Target, a four helix bundle protein from Hymenobacteraceae: MHNFKELKIWQEAMKLAKQVYEVSATFPANERYGLTSQINRAAVSVPSNISEGAGRGSNKEFIQFLNIARGSAFEIETQLLLAQSLGFVSEEQLQPLLQQVSMVQRMINRFKDKLLSDLK

Starting design, a 70-residue minibinder: MVAELLSEAKEAIKEAKEANESETYVAATNKLSEVYDELKAALPGRKDEIDDYYEDVLVELMVLWLKKKQ

Predicted structure:
Amino acid sequence: MHNFKELKIWQEAMKLAKQVYEVSATFPANERYGLTSQINRAAVSVPSNISEGAGRGSNKEFIQFLNIARGSAFEIETQLLLAQSLGFVSEEQLQPLLQQVSMVQRMINRFKDKLLSDLK
Amino acid sequence: MVAELLSEAKEAIKEAKEANESETYVAATNKLSEVYDELKAALPGRKDEIDDYYEDVLVELMVLWLKKKQ
Repeated sequence: MHNFKELKIWQEAMKLAKQVYEVSATFPANERYGLTSQINRAAVSVPSNISEGAGRGSNKEFIQFLNIARGSAFEIETQLLLAQSLGFVSEEQLQPLLQQVSMVQRMINRFKDKLLSDLK
Repeated sequence: MVAELLSEAKEAIKEAKEANESETYVAATNKLSEVYDELKAALPGRKDEIDDYYEDVLVELMVLWLKKKQ
């Protein structure tokens, strides 16, 4: 089993998750079981699926978990933009998070593409 | 400066490939992250190019890390 903690993509996903939790803690209290809960679940899913994929025995399985992690990263992006449109987060707060989620999305895509290339 | 930073990152990557050990891939990743931070600070107008370099090399290191000998 690989030590997933050494994967930079996992480390960046953990950083993203922390940043999401920090911003969602400032959402209105009436969102506790709404958007706050949803975005936090998506944020945890990204690094969780990366680590689960790394624990599997094949690149094919890893790619499947990377697809799930990628989907969760897009979910975070949508939910951040929704939070902005609702006035829960300022553009100043949002820009570093959007940059981080975009980087995680791109790294997942590149990593997945390299793993696919190795299967062929 | 910039050239020295890139040379340090390339040397760490080369050493990791030759040793093919978990510790040297981690060291190369850490050096790359340091270079990335310094390049962004030094060249704020070239962020997209720096991001592309960083992400491409980082992914290469992760793939090699997965292939490393047990």

The site on the target has a hydrophobic patch formed by Leu7, Ile9, Phe62, Met107 and Phe111. Around it lie the target's basic Lys8, Arg106, Arg110 and Lys114 and its acidic Glu6 and Asp118. The binder lays helix 3 across the patch, while helix 2 meets target Glu6 and Lys8.

All structures and binding effects here are computed estimates, still to be confirmed by experiment. Replacements are always in the binder, and each variant is built from and compared with the baseline, the best design so far.

## Variant 1: positions 38, 55 and 65

If Glu38Lys + Glu55Asp + Trp65Phe is tested, it is expected to come out behind the baseline. Binder Glu55 starts with salt bridges to target Arg106 and Arg110, Trp65 hydrogen-bonds to target Glu6, and Glu38 has no lasting contact. Aspartate shortens the reach and phenylalanine lacks a side-chain donor, but the variant cannot be placed reliably on the target, so these explanations are tentative.

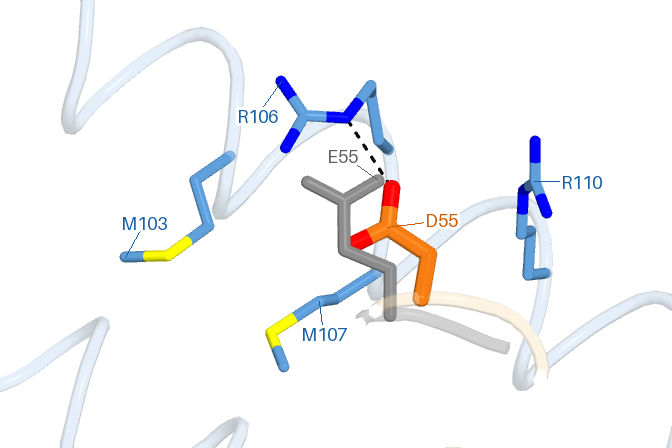
Glu55Asp beside target Met103, Arg106, Met107 and Arg110, with the old side chain gray, the new one orange and target residues blue. These views use one predicted model apiece and draw its polar contacts as dashes; the text follows the consensus of the predictions, so the two can differ.

## Variant 2: positions 55, 59 and 65

Of the baseline and Glu55Asp + Val59Glu + Trp65Phe, the better predicted binder is the baseline, by far. Binder Val59, in helix 3, rests against target Arg110, Phe111 and Lys114. No clear binding mode emerges for the variant. Burying a carboxylate beside an aromatic ring may be costly, even with basic neighbours.

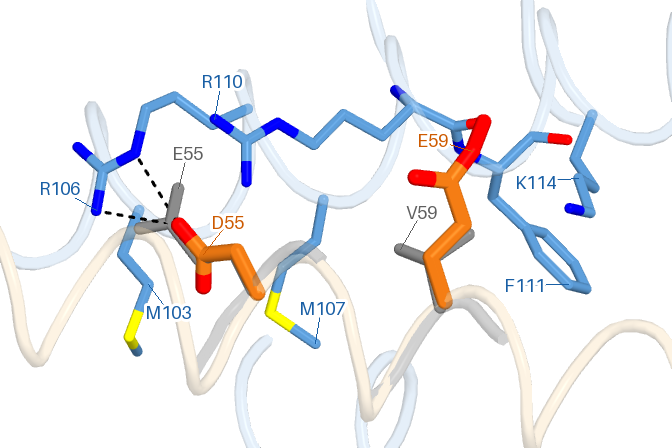
Glu55Asp and Val59Glu with target Arg106, Arg110, Phe111 and Lys114.

## Variant 3: positions 26 and 55

With Val26Met + Glu55Lys, the binder is predicted to grip the target far worse. Binder Val26 originally touches target Glu6, and the new contacts are uncertain. Lysine at 55 brings a positive charge toward target Arg106 and Arg110, so repulsion is plausible, although the longer methionine may contribute.

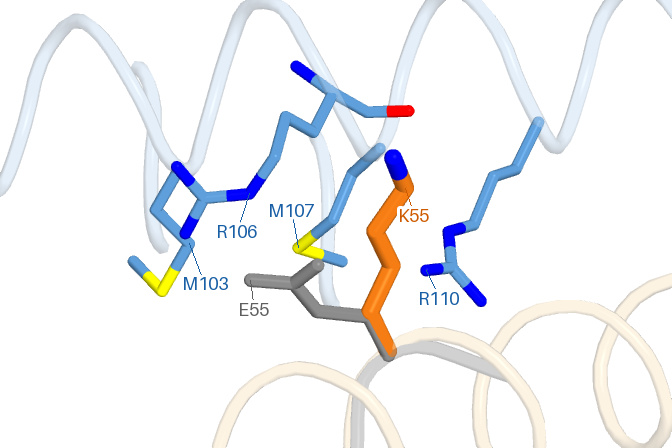
Glu55Lys, laid onto the baseline's pose, near target Arg106 and Arg110.

## Variant 4: positions 58 and 65

For Leu58Ile + Trp65His, the prediction is much tighter binding, and this becomes the baseline. Binder Ile58 stays against target Lys8 but leaves target Met107. The smaller His65 keeps the hydrogen bond to target Glu6 while giving up tryptophan's contacts with target His2, Asn3 and Leu7.

Elsewhere, binder Asn30 gains a hydrogen bond to target Lys8, and binder Glu60 a salt bridge to target Lys114. Since the replaced residues themselves touch less, the gain may reflect a better seating of both helices.

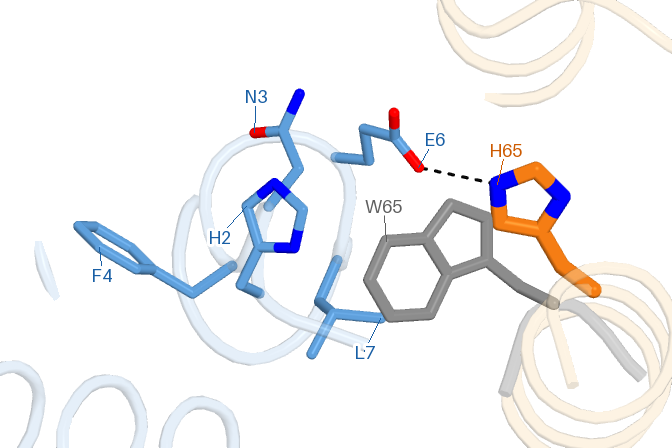
Trp65His with target His2, Asn3, Glu6 and Leu7.

## Variant 5: positions 62 and 67

If the binder is given Met62Trp + Lys67Asn, it is expected to bind far worse. In the baseline, Met62 nestles among target Leu7, Ile9 and Phe111, and Lys67 pairs with target Asp118. The variant finds no dependable placement. A rigid indole may not fit where flexible methionine does, and neutral asparagine cannot keep the salt bridge.

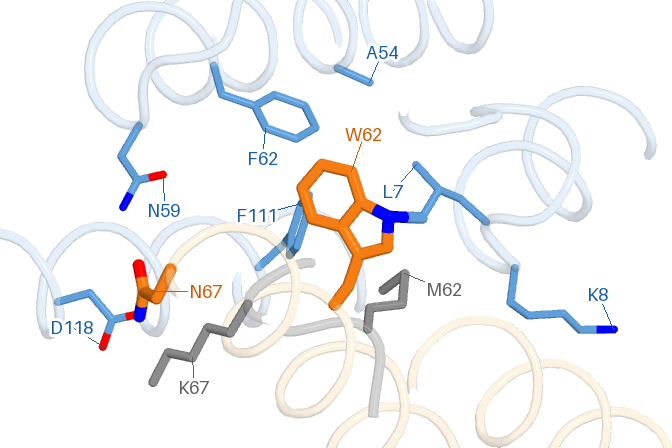
Met62Trp and Lys67Asn with target Leu7, Phe62, Phe111 and Asp118.

## Variant 6: positions 25, 55 and 65

In a test, Tyr25Phe + Glu55Asp + His65Trp is predicted to finish level with the baseline, which stays. Binder Asp55 keeps the salt bridge to target Arg106, but loses the one to Arg110 and the packing on Met103 and Met107. Binder Phe25 and Trp65 both lie against target Glu6. A new bridge from binder Asp51 to target Arg106 may offset the losses, which include binder Glu60's bridge.

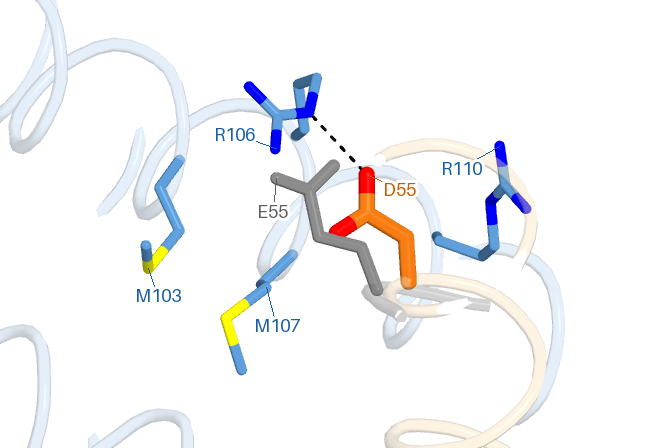
Glu55Asp with target Met103, Arg106, Met107 and Arg110.

## Variant 7: positions 58 and 69

Between the baseline and Ile58Val + Lys69Asn, neither is the better predicted binder, so the baseline stands. Binder Val58 still reaches target Lys8, whereas Asn69 loses lysine's salt bridge to target Glu6. That bridge, at the end of helix 3, appears dispensable.

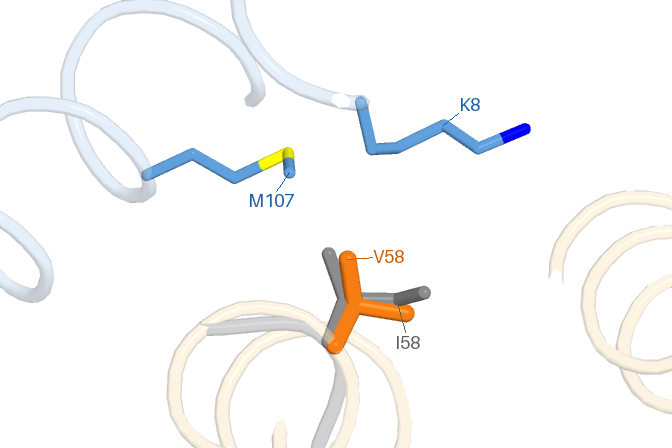
Ile58Val with target Lys8 and Met107.

## Variant 8: positions 22 and 66

With Ser22Asn + Leu66Phe, the modelled grip is far weaker. Binder Asn22 retains serine's hydrogen bond and packing with target Glu6. Binder Leu66 had rested on target Phe111, but Phe66 finds no stable partner. Lost hydrophobic packing is the likelier cause, although the two replacements are not separated.

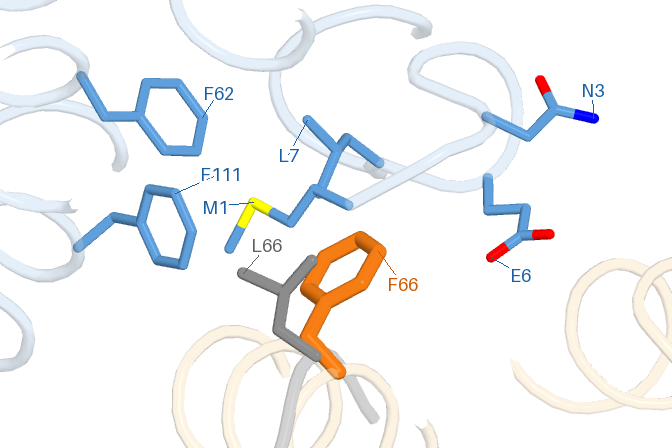
Leu66Phe with target Leu7, Phe62 and Phe111.

## Variant 9: positions 55 and 59

The computed outcome for Glu55Asp + Val59Glu is much looser binding. No trustworthy complex results. Because Asp55 is tolerated in variant 6, suspicion falls on binder Glu59, which puts a charge where valine covered target Phe111.

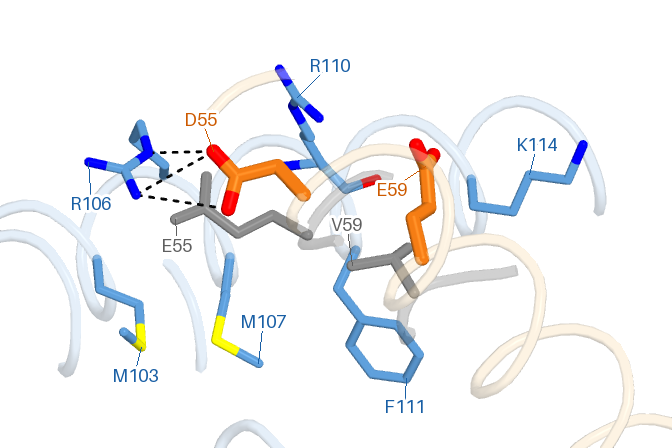
Glu55Asp and Val59Glu near target Arg106, Arg110, Phe111 and Lys114.

## Variant 10: positions 25 and 59

Given Tyr25His + Val59Phe, the design is predicted to bind far worse. Binder Tyr25 only grazes target Glu6, whereas Val59 sits against target Arg110, Phe111 and Lys114. The new arrangement is unresolved, but phenylalanine may simply be too large there, despite being hydrophobic.

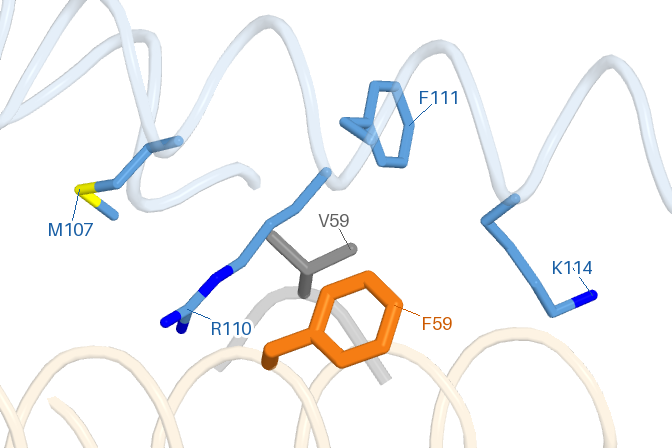
Val59Phe with target Met107, Arg110, Phe111 and Lys114.

## Variant 11: positions 63 and 66

If Val63Ala + Leu66Tyr is tested, it is expected to tie with the baseline, and it is not kept. Binder Ala63 still meets target Phe111 and Lys114. Binder Tyr66 trades target Phe111 for His2, Phe62 and Leu115, and binder Gln70 gains a hydrogen bond to target Asn59. A ring can therefore fit at 66, perhaps helped by the smaller neighbour a turn away.

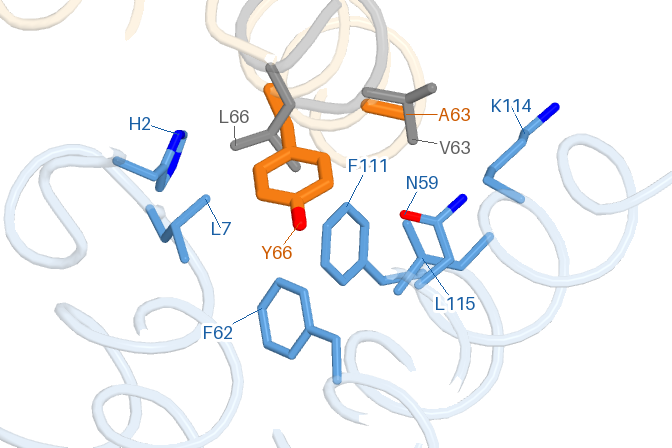
Leu66Tyr and Val63Ala with target His2, Phe62, Phe111, Lys114 and Leu115.

## Variant 12: positions 55, 59 and 63

Comparing Glu55Asp + Val59Glu + Val63Arg with the baseline, the prediction strongly favors the baseline. Both binder valines that covered target Phe111 become charged, and no settled complex emerges. Adding arginine does not rescue the pair from variant 9, plausibly because this surface needs nonpolar partners.

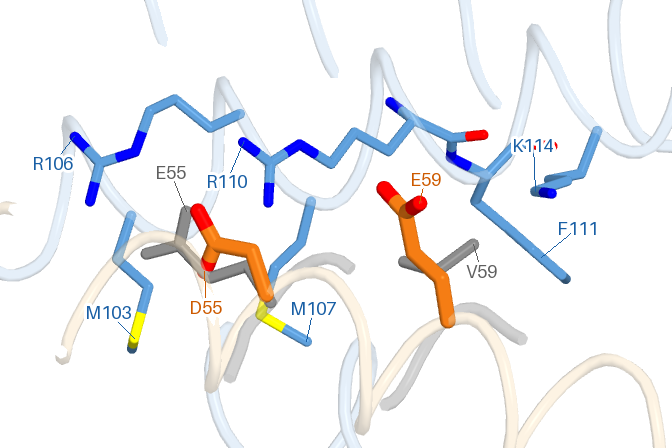
Glu55Asp and Val59Glu, laid onto the baseline's pose, near target Arg106, Arg110 and Phe111.

## Variant 13: positions 29, 55 and 66

With Thr29Gln + Glu55Trp + Leu66Lys, the predicted hold on the target is far poorer. Binder Thr29 only brushes target Lys8 in the baseline. Tryptophan removes the acid facing target Arg106 and Arg110, and lysine brings charge toward target Phe111. Either could be damaging, but the variant's contacts are too uncertain to decide.

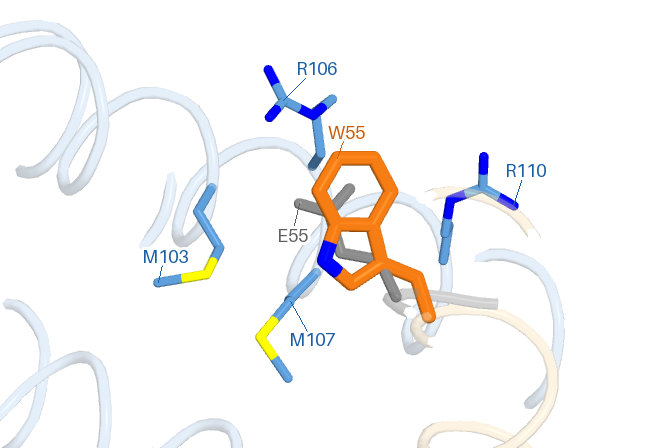
Glu55Trp with target Met103, Arg106, Met107 and Arg110.

## Variant 14: positions 11, 30 and 36

For Glu11Ser + Asn30Asp + Tyr36Arg, binding is predicted to tighten, and all three are carried forward. In helix 2, binder Asp30 turns a hydrogen bond with target Lys8 into a salt bridge, adding complementary charge with little change in shape. This is a plausible source of the gain, though it is not isolated. Binder Arg36 just reaches target Met103, and position 11, in helix 1, stays out of contact.

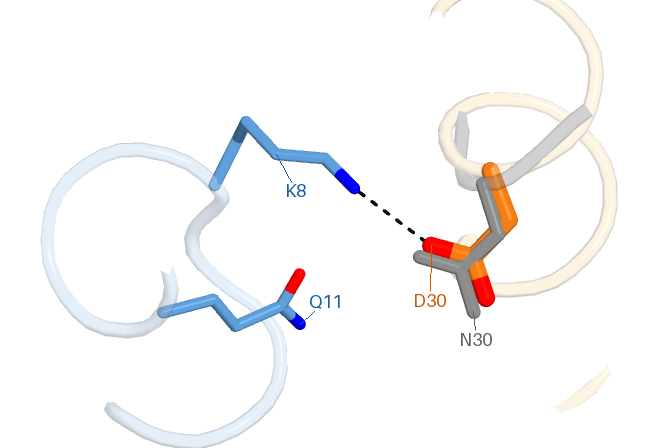
Asn30Asp with target Lys8 and Gln11.

## Variant 15: positions 22 and 55

If the binder receives Ser22Thr + Glu55Arg, it is expected to bind far worse. In the baseline, Ser22 hydrogen-bonds to target Glu6 and Glu55 pairs with target Arg106. The variant has no convincing docked structure. As in variant 3, a positive side chain facing the target's arginines suggests repulsion.

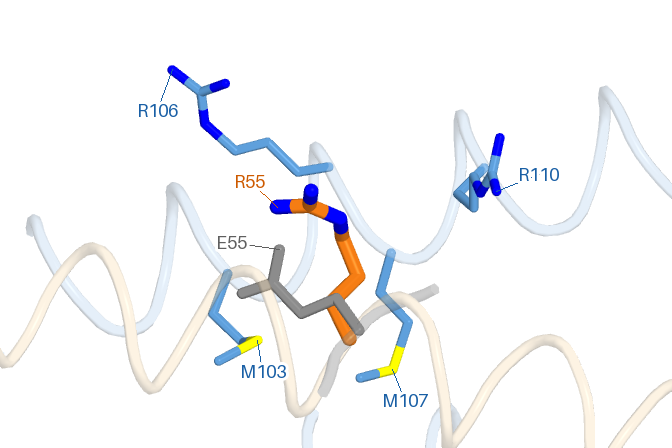
Glu55Arg with target Met103, Arg106, Met107 and Arg110.

## Variant 16: positions 59 and 69

Put to the test, Val59Ala + Lys69Gln is predicted to come out ahead, and it becomes the baseline. Binder Ala59 touches target Arg110 and Lys114, where valine most recently touched Arg110 and Phe111. Binder Gln69 holds target Glu6 by a hydrogen bond instead of a salt bridge.

Binder Asp56 gains bridges to target Arg110 and Lys114, and Val63 reaches target Leu115, while binder Glu55 and Ile58 lose some packing. The small alanine may let helix 3 settle closer.

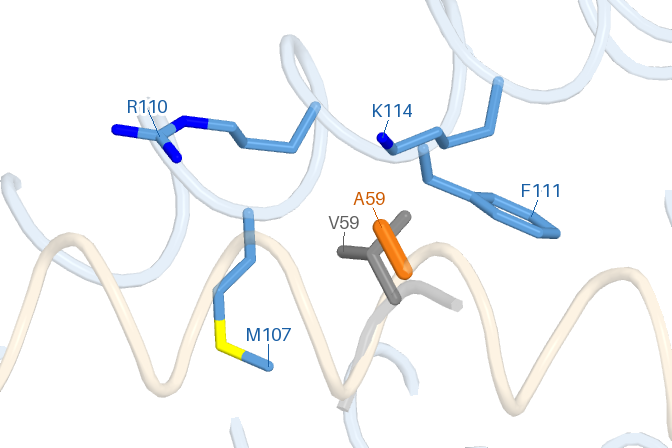
Val59Ala with target Met107, Arg110, Phe111 and Lys114.

## Variant 17: positions 26, 29 and 62

Of the baseline and Val26His + Thr29Tyr + Met62Gly, the baseline is much the better binder in the prediction. Binder Gly62 barely reaches target Leu7 and Phe111 and loses target Ile9, probably leaving a cavity and loosening the helix. Binder His26 still meets target Glu6, but Tyr29 leaves target Lys8 and binder Asp30 loses its salt bridge, so helix 2 may share the blame.

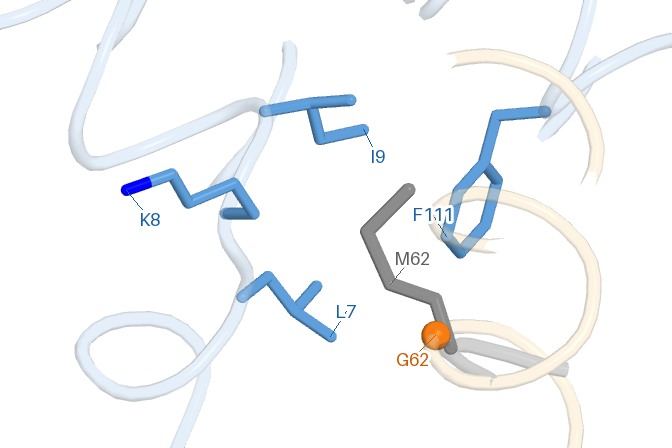
Met62Gly with target Leu7, Lys8, Ile9 and Phe111.

## Variant 18: positions 56 and 60

With Asp56Pro + Glu60Asp, the computed grip is far worse. Binder Pro56 touches target Arg110 but forfeits aspartate's bridges to it and to target Lys114. New salt bridges from binder Asp51, Glu55 and Asp60 evidently do not compensate. Proline lacks a backbone amide hydrogen and may also distort helix 3.

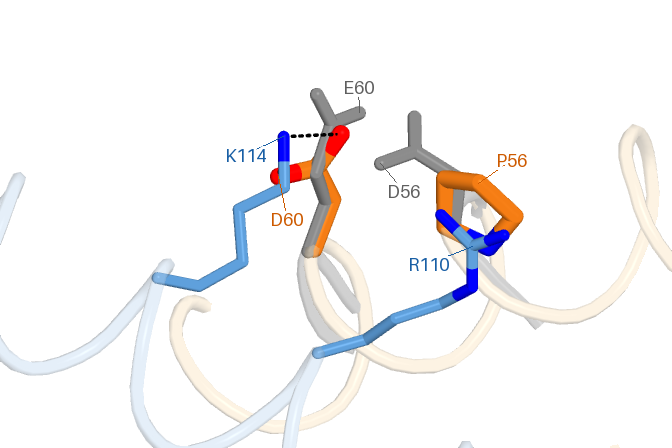
Asp56Pro and Glu60Asp with target Arg110 and Lys114.

## Variant 19: positions 25, 54 and 63

For Tyr25Leu + Tyr54Leu + Val63Arg, much looser binding is predicted. Binder Arg63 gains a salt bridge to target Asp118 but abandons valine's packing on target Phe111 and Leu115, probably a poor exchange. The leucines lose the tyrosines' faint contacts, and binder Ser22 detaches from target Glu6, so the cause may be shared.

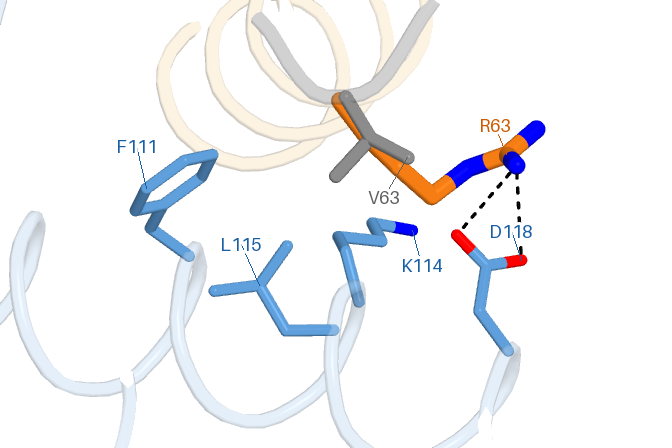
Val63Arg with target Phe111, Lys114, Leu115 and Asp118.

## The resulting design

Variant 16 is the best overall and is predicted to bind far better than the start. It carries Glu11Ser + Asn30Asp + Tyr36Arg + Leu58Ile + Val59Ala + Trp65His + Lys69Gln.

Final sequence: MVAELLSEAKSAIKEAKEANESETYVAATDKLSEVRDELKAALPGRKDEIDDYYEDVIAELMVLHLKKQQ

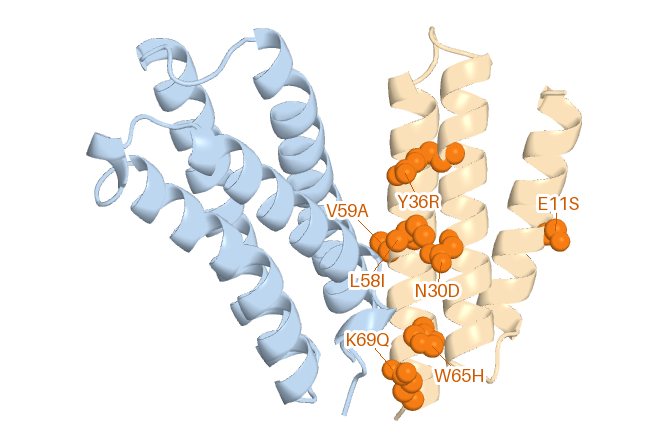
The final complex, with the target pale blue, the binder pale orange and side chains that differ from the start as orange spheres.

## What this target wants

The predictions favor a nonpolar strip of modestly sized side chains on binder helix 3. Met62 covers target Leu7, Ile9 and Phe111, supported by binder Val63 and Leu66, although alanine and tyrosine together also serve at those two positions. Binder position 59 does best small and uncharged.

Around this strip, they favor acids facing the target's bases: binder Asp30 for target Lys8, Glu55 for target Arg106, Asp52 and Asp56 for target Arg110, and Asp56 again for target Lys114. Binder Ser22, His65 and Gln69 offer hydrogen bonds to target Glu6, and binder Lys67 pairs with target Asp118.

Because replacements always come in groups, the warnings are inferences. The predictions disfavor positive or bulky residues at binder position 55, glutamate or phenylalanine at 59, tryptophan or glycine at 62, positive charge at 63 or 66, and proline at 56. They favor adding polar contacts at the rim while keeping the hydrophobic patch covered.